# Side-chain swaps in a minibinder against a polymerase nucleotidyl transferase domain

The site on this polymerase nucleotidyl transferase domain-containing protein poses a problem of mixed chemistry. Its helices, strands and loops place aromatic and aliphatic side chains next to carboxylates, hydroxyls, arginines and backbone amides. A binder has to cover the nonpolar surface while making up for the water it strips from the polar groups. Every structure and every statement about binding below comes from computational prediction rather than measurement.

Target sequence: MTIMATFVEEREAHREARREKLSIALEEIIELLKGMGALRVVVFGSFVAGRLRRWSDLDILAVMPPSRSGGEWFRLVNDAVDTDVPADILTFTPEELESARERSSFVRHALRTGRVVHG

Starting binder, a three-helix protein of 66 residues: HLSKREWKAMQRRIDRAATQLLNENPARAREVVAELDGKAHRGELDAEGSYYFSYLFNYLFEYEAQ

Predicted complex (target, then binder):
Amino acid sequence: MTIMATFVEEREAHREARREKLSIALEEIIELLKGMGALRVVVFGSFVAGRLRRWSDLDILAVMPPSRSGGEWFRLVNDAVDTDVPADILTFTPEELESARERSSFVRHALRTGRVVHG
Amino acid sequence: HLSKREWKAMQRRIDRAATQLLNENPARAREVVAELDGKAHRGELDAEGSYYFSYLFNYLFEYEAQ
Repeated sequence: MTIMATFVEEREAHREARREKLSIALEEIIELLKGMGALRVVVFGSFVAGRLRRWSDLDILAVMPPSRSGGEWFRLVNDAVDTDVPADILTFTPEELESARERSSFVRHALRTGRVVHG
Repeated sequence: HLSKREWKAMQRRIDRAATQLLNENPARAREVVAELDGKAHRGELDAEGSYYFSYLFNYLFEYEAQ
């Protein structure tokens, strides 16, 4: 009984540590994007779906100022991110997001199911 | 399950491959994005595929702004 309880407690602690790690990384990324002038930040994918037993990427969509293209923002953001978890961060200007919404079922799904965490 | 080092190494490999495709054959890059879009929506891409899709997708709008 004591050995069994310890094993279960260790498994739960590992799950909680992983969830905490994802949450900390998300907070860091949101703060980074806000500092770069992000107009809106949306989290989507497995993190929003609550699949903590599957270790998935953080999936983030950021709307950025039109001072740079979405591609330029993508490089800057991905070079600056320094977290312990894989994160997939898409970056669009407002006009690019409108175009992407018209052309991409992936983007429409992400916006429909995602959670706005800034903006 | 990729470590931080493995993830960063994967990103560098994909950066090179995606940049090469965009420079050498942007029409093919558009076809690849269209093919991956459905898989991305259905959750069928792994970590590498997801990053590759995101890279191409974010840069492709620059080429379409012509």

Each mutant is built from the incumbent, the best design up to that point, and is compared with it. Swaps always refer to binder positions, and target residues are identified as such.

(1) D37Y is predicted to weaken binding. In binder helix 2, D37 hydrogen-bonds to target S104 and S105, including the backbone of S105. Tyrosine keeps a bond to target S105 and reaches F106, but gives up the S104 and backbone bonds, while binder H41 loses its hold on target S105. A compact carboxylate probably suits this cluster of hydrogen-bond donors better than a phenol does.

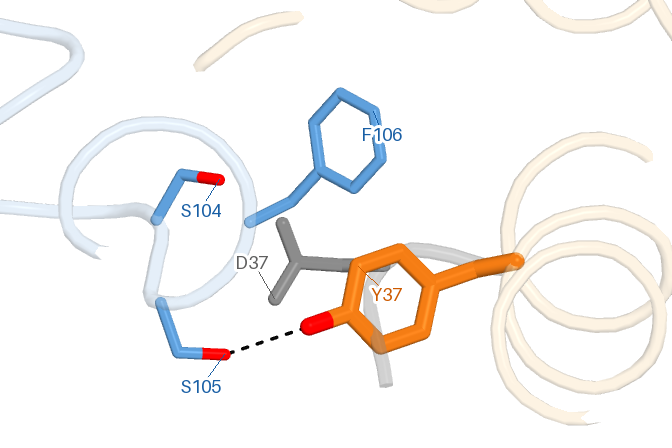
D37Y, with the old side chain in gray, the new one in orange, and target S104, S105 and F106 in blue. Each close-up shows one of several predicted models, with close polar atoms joined by dashes; the text goes by what most predictions agree on, which may be fewer bonds.

(2) H41F/A47S/F53L is a poorer predicted binder. In the incumbent, H41 hydrogen-bonds to target S105 and lies against F106 and H109. Binder F53 also meets target F106, and binder A47 only grazes target D57. The mutant cannot be placed reliably on the target, so its contacts offer no explanation and no single swap can be blamed.

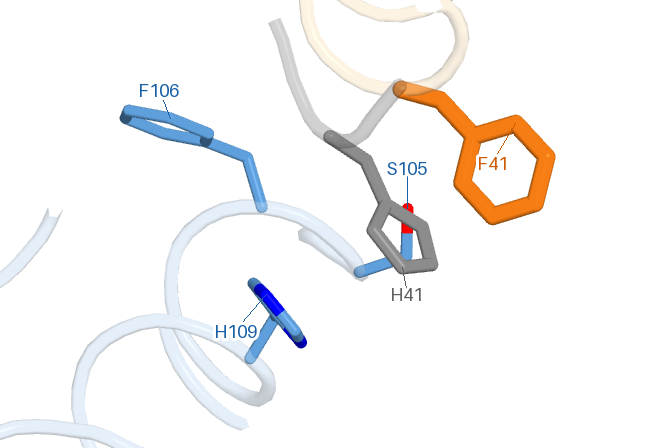
H41F beside target S105, F106 and H109.

(3) Y51W is predicted to strengthen binding greatly and becomes the incumbent. The tyrosine in binder helix 3 touches target F74, whereas tryptophan spans target W55, F74 and D88. The larger indole plausibly covers surface that the phenol leaves open. Elsewhere, binder D37 gains a bond to the backbone of target F106, and binder Y59 meets target F74, although binder S54 loses contact with target F74 and L90.

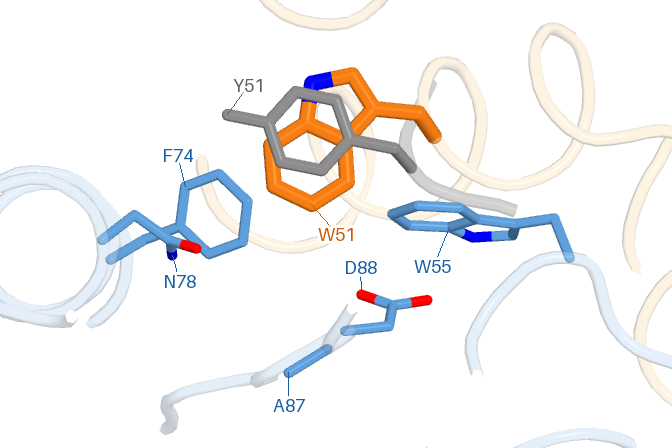
Y51W among target W55, F74, N78, A87 and D88.

(4) H1P/H41R/F57M is favored by the calculation, and all three swaps are carried forward. Neither residue at the binder's N-terminus makes a steady contact here. R41 stays against target F106 and H109, but lacks the histidine's bond to target S105 and approaches the like charge of target R112. F57 in helix 3 touches target F92, A100, S104 and V107, while methionine touches target L90 and V107. Binder K4 and K8 gain bonds to the target backbone. The improvement cannot be assigned to any one swap.

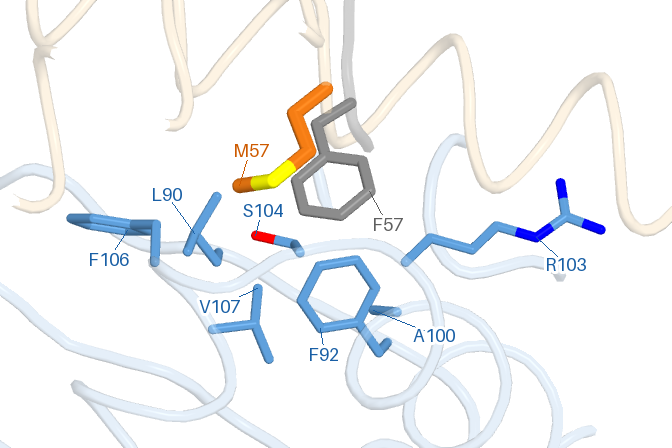
F57M with target L90, F92, A100, S104, V107 and their neighbors.

(5) R41Y/E62I/A65L is disfavored by the calculation. Y41 retains target F106 and H109, adds S105 and removes the charge near R112. In binder helix 3, I62 still touches target S69, but cannot reproduce the glutamate's hydrogen bond to it or the salt bridge with target R75. A65 only brushes target E96, and leucine finds no lasting partner. The lost polar contacts of E62 are a possible cause, though this mutant does not isolate them.

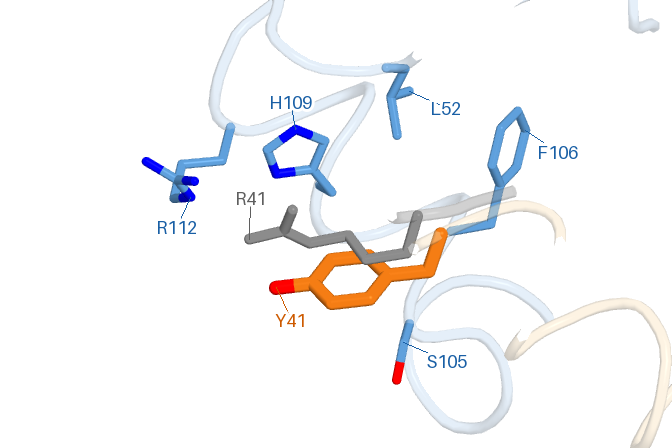
R41Y near target S105, F106, H109 and R112.

(6) S54L is a much poorer predicted binder. S54, in helix 3, hydrogen-bonds to D88 on a target strand. Leucine touches target D88, L90 and F106, but offers the carboxylate no donor. Covering a charged group with hydrocarbon probably costs more than the added nonpolar contact returns.

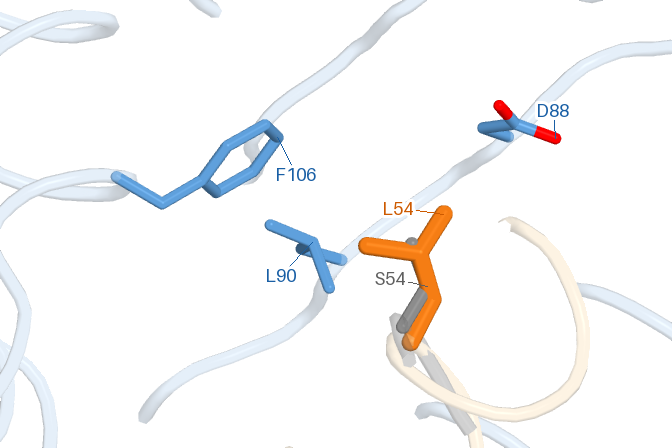
S54L facing target D88, L90 and F106.

(7) Y55I leaves predicted binding about the same, and the incumbent stays. Either side chain at this helix 3 position rests against target F74, which suggests that a branched aliphatic group can stand in for the ring. In helix 1, binder W7 and M10 gain contact with target W55, while binder K4 and K8 lose bonds to the target backbone.

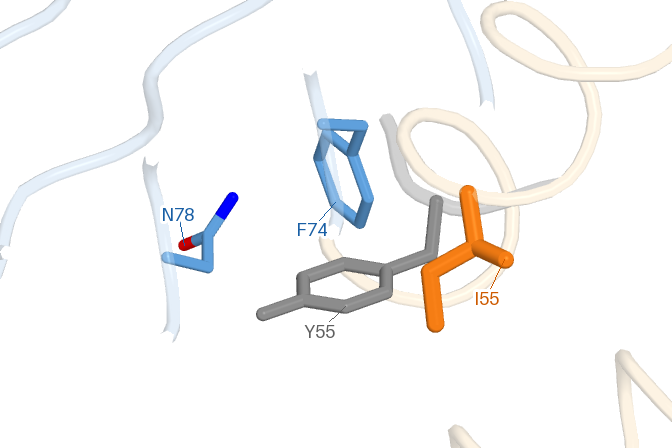
Y55I beside target F74 and N78.

(8) Y59F makes no appreciable difference to predicted binding and is not kept. From helix 3, both rings lie against target G71, F74 and R75. The tyrosine hydroxyl therefore appears to contribute little in this design.

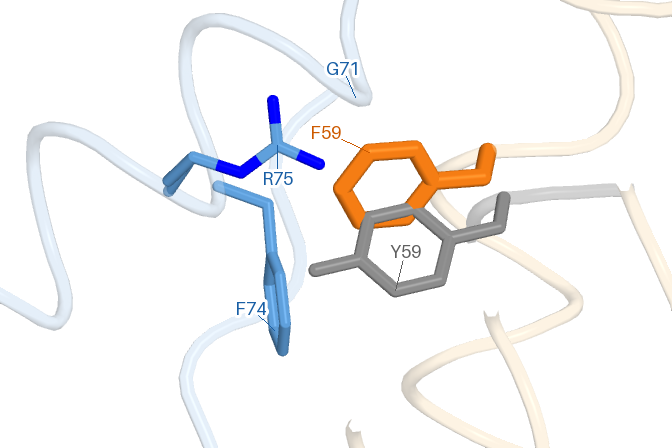
Y59F with target G71, F74 and R75.

(9) K4E is a better predicted binder and becomes the incumbent. K4, in helix 1, forms salt bridges with D82 and D84 in a target loop. Glutamate forfeits these and sits near the like charge of target D82, so its own contacts do not explain the gain. However, binder K8 now pairs with target D82 in place of its earlier backbone bonds, and binder Y55 hydrogen-bonds to target N78. The benefit may come from this rearrangement.

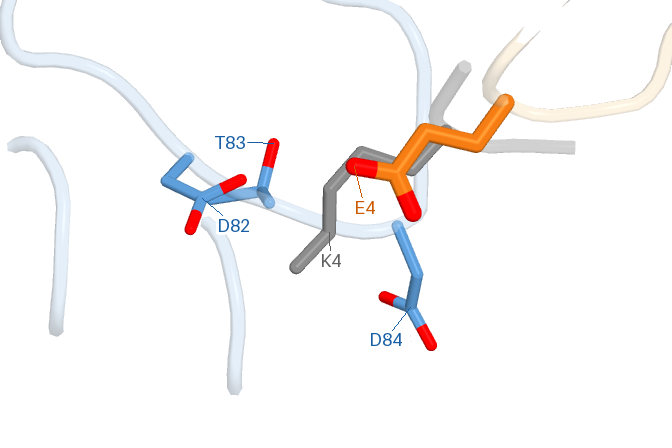
K4E next to target D82, T83 and D84.

(10) The calculation disfavors F61Q. Near the end of binder helix 3, F61 covers target F92, E96, S99 and A100. Glutamine keeps only target F92 and E96. A flexible amide is probably a worse match than a flat, nonpolar ring for this patch between a target strand and helix.

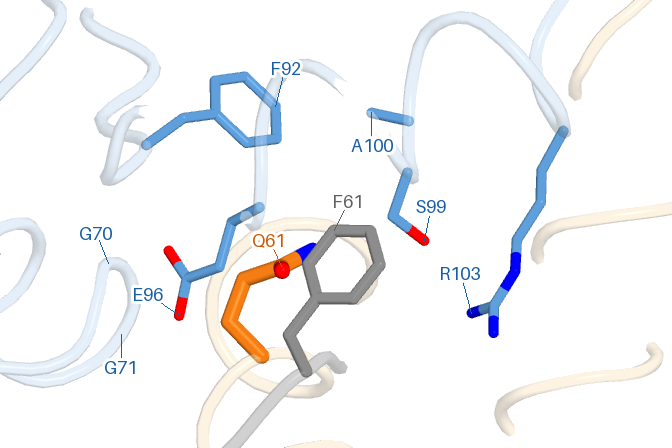
F61Q among target F92, E96, S99, A100 and nearby residues.

(11) D37F is predicted to weaken binding severely. The incumbent's aspartate hydrogen-bonds to target S104 and S105 and to the backbone of S105 and F106. A phenyl ring can make none of these bonds, and the calculation finds no dependable binding arrangement for the mutant. Together with D37Y, this suggests that the carboxylate helps anchor helix 2.

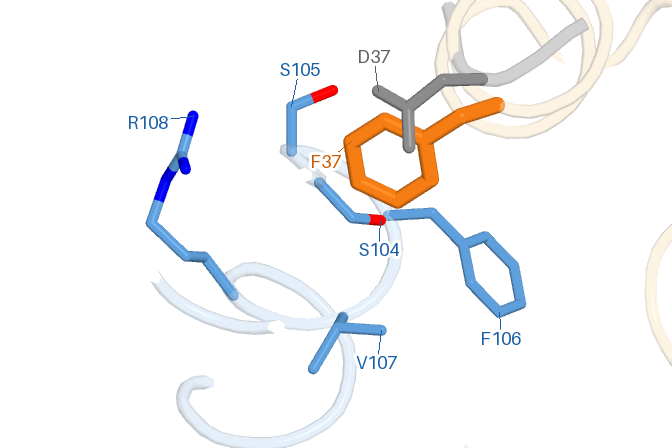
D37F, superimposed on the incumbent's pose, with target S104 through R108.

(12) S54L/N58H/E62D, all in helix 3, gives a poorer predicted binder. L54 again loses the bond to target D88. N58 hydrogen-bonds to target T91 and the backbone of I89 and T91, and its own backbone bonds to target G71. Of these, histidine keeps only the T91 backbone bond. D62 bonds to target S69 and the G71 backbone, but loses the salt bridge with target R75 and approaches target E96. Each swap removes a polar interaction, and their shares of the loss cannot be separated.

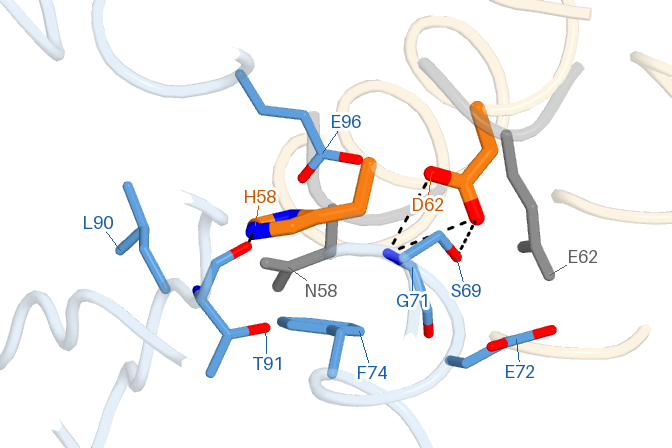
N58H and E62D with target S69, G71, E72, F74, L90, T91 and E96.

(13) S54L alone, now in the incumbent carrying E4, is strongly disfavored by the calculation. As in mutant 6, leucine trades the hydrogen bond to target D88 for contact with target D88, L90 and F106. Binder N58 also loses its backbone bond to target G71. The same result in two backgrounds supports a preference for a small polar side chain here.

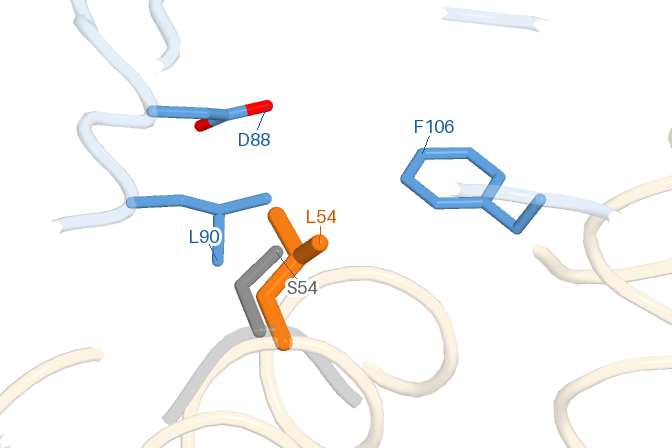
S54L beside target D88, L90 and F106.

(14) F53L/M57Y/N58S is a far poorer predicted binder. In the incumbent's helix 3, F53 lies against target F106, M57 only skims the surface around target L90, F92 and V107, and N58 bonds to target I89 and T91. The mutant's placement is too uncertain for new contacts to be read. Shortening N58 or crowding position 57 could matter, as could losing the F53 ring, but all three remain conjectures.

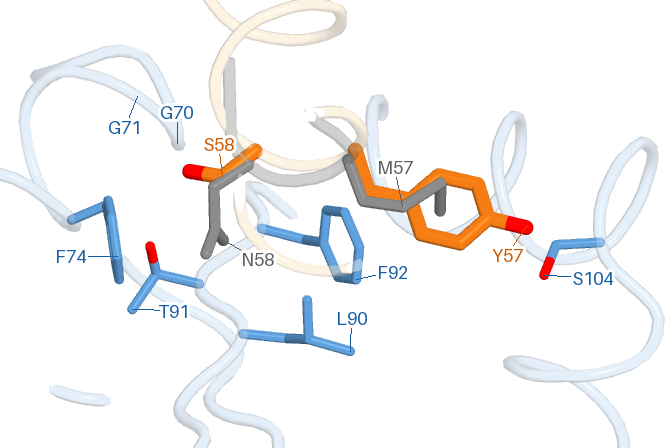
N58S and M57Y, superimposed on the incumbent's pose, near target G71, F74, L90, T91, F92 and S104.

(15) E4K/S54L/F61Q is predicted to weaken binding greatly. The restored K4 regains its salt bridges with target D82 and D84. L54 lacks the bond to target D88, and Q61 loses target S99 and A100. The result agrees with the single swaps, since S54L and F61Q are each disfavored and E4K reverses a favored change.

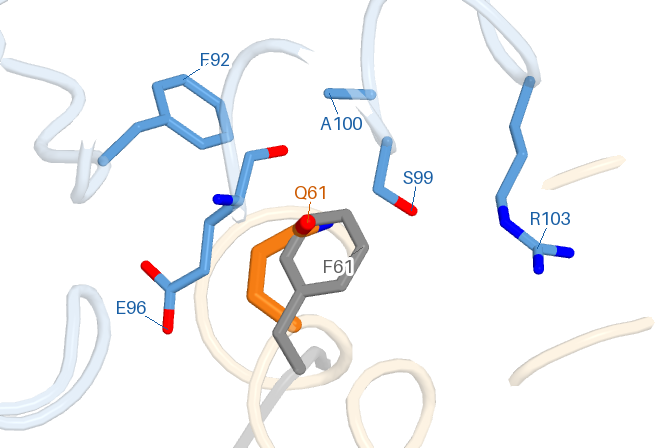
F61Q with target F92, E96, S99, A100 and R103.

(16) N58H on its own is disfavored by the calculation. Histidine stays against target F74 and L90, adds F92 and keeps the bond to the T91 backbone. The bonds to the target's T91 side chain and to its I89 and G71 backbone disappear. The asparagine amide seems to match the polar groups of this strand in a way that the bulkier imidazole cannot.

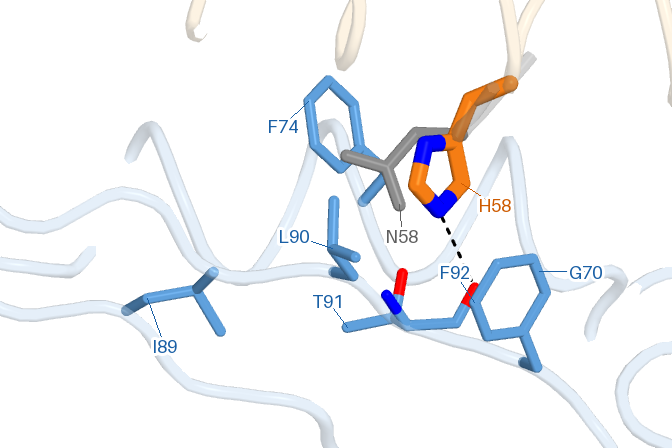
N58H among target G70, F74, I89, L90, T91 and F92.

(17) W7R/N58H/F61Q is a poorer predicted binder. W7, in helix 1, lies along target loop residues D84, V85 and P86. Arginine keeps target P86 and bonds to the backbone of T83. H58 again loses much of the asparagine's hydrogen bonding, while Q61 bonds to target E96 but leaves S99 and A100. Any of the three swaps may contribute.

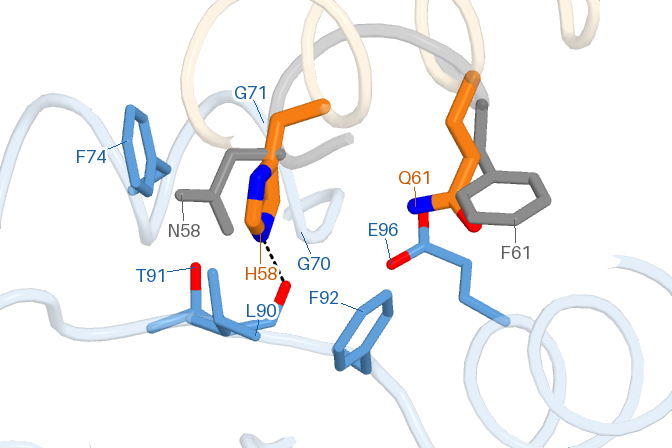
N58H and F61Q near target G71, F74, L90, T91, F92 and E96.

(18) W7R alone is predicted to weaken binding sharply. Arginine touches target W55 and P86 but no longer covers D84 and V85. Binder K8 loses its salt bridge with target D82, and binder W51 loses target P86 and D88. The broad W7 indole probably seats this loop and supports the neighboring contacts. The penalty is larger than for mutant 17, which includes the same swap, so the predicted effects do not simply add.

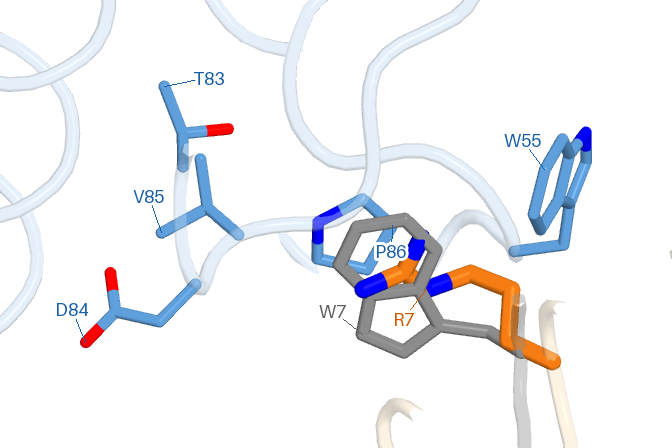
W7R with target W55, T83, D84, V85 and P86.

The best design overall is mutant 9, which carries H1P/K4E/H41R/Y51W/F57M relative to the start. It is a far better predicted binder than the starting design, and its interface is modelled with confidence.

Final binder sequence: PLSEREWKAMQRRIDRAATQLLNENPARAREVVAELDGKARRGELDAEGSWYFSYLMNYLFEYEAQ

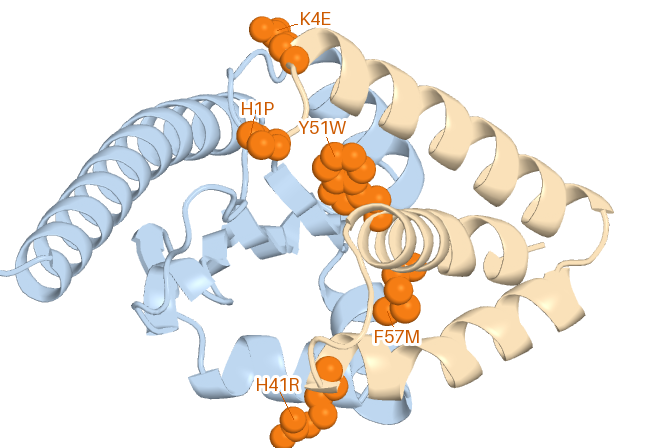
The final complex, with the target in pale blue, the binder in pale orange and the side chains that differ from the start as orange spheres.

For this target, the predictions favor broad aromatic side chains combined with short, well-placed polar ones. Binder W7 covers the target's D84–P86 loop, and binder F61 covers the patch around target F92 and A100. Binder W51, the source of the largest predicted gain, ends up against target P86 and D88. The polar anchors are binder D37 at target S104–F106, binder S54 at target D88, and binder N58 at target I89 and T91.

There is more freedom beside target F74, where binder position 55 accepts isoleucine and position 59 accepts phenylalanine. Glutamate is favored over lysine at binder position 4, with binder K8 available to pair with target D82. Binder P1, R41 and M57 are supported only as a group. The predictions argue against aromatic rings at binder position 37, leucine at 54, histidine at 58, arginine at 7 and glutamine at 61. At the polar anchors in particular, none of the larger side chains tried is predicted to repay the hydrogen bonds it removes.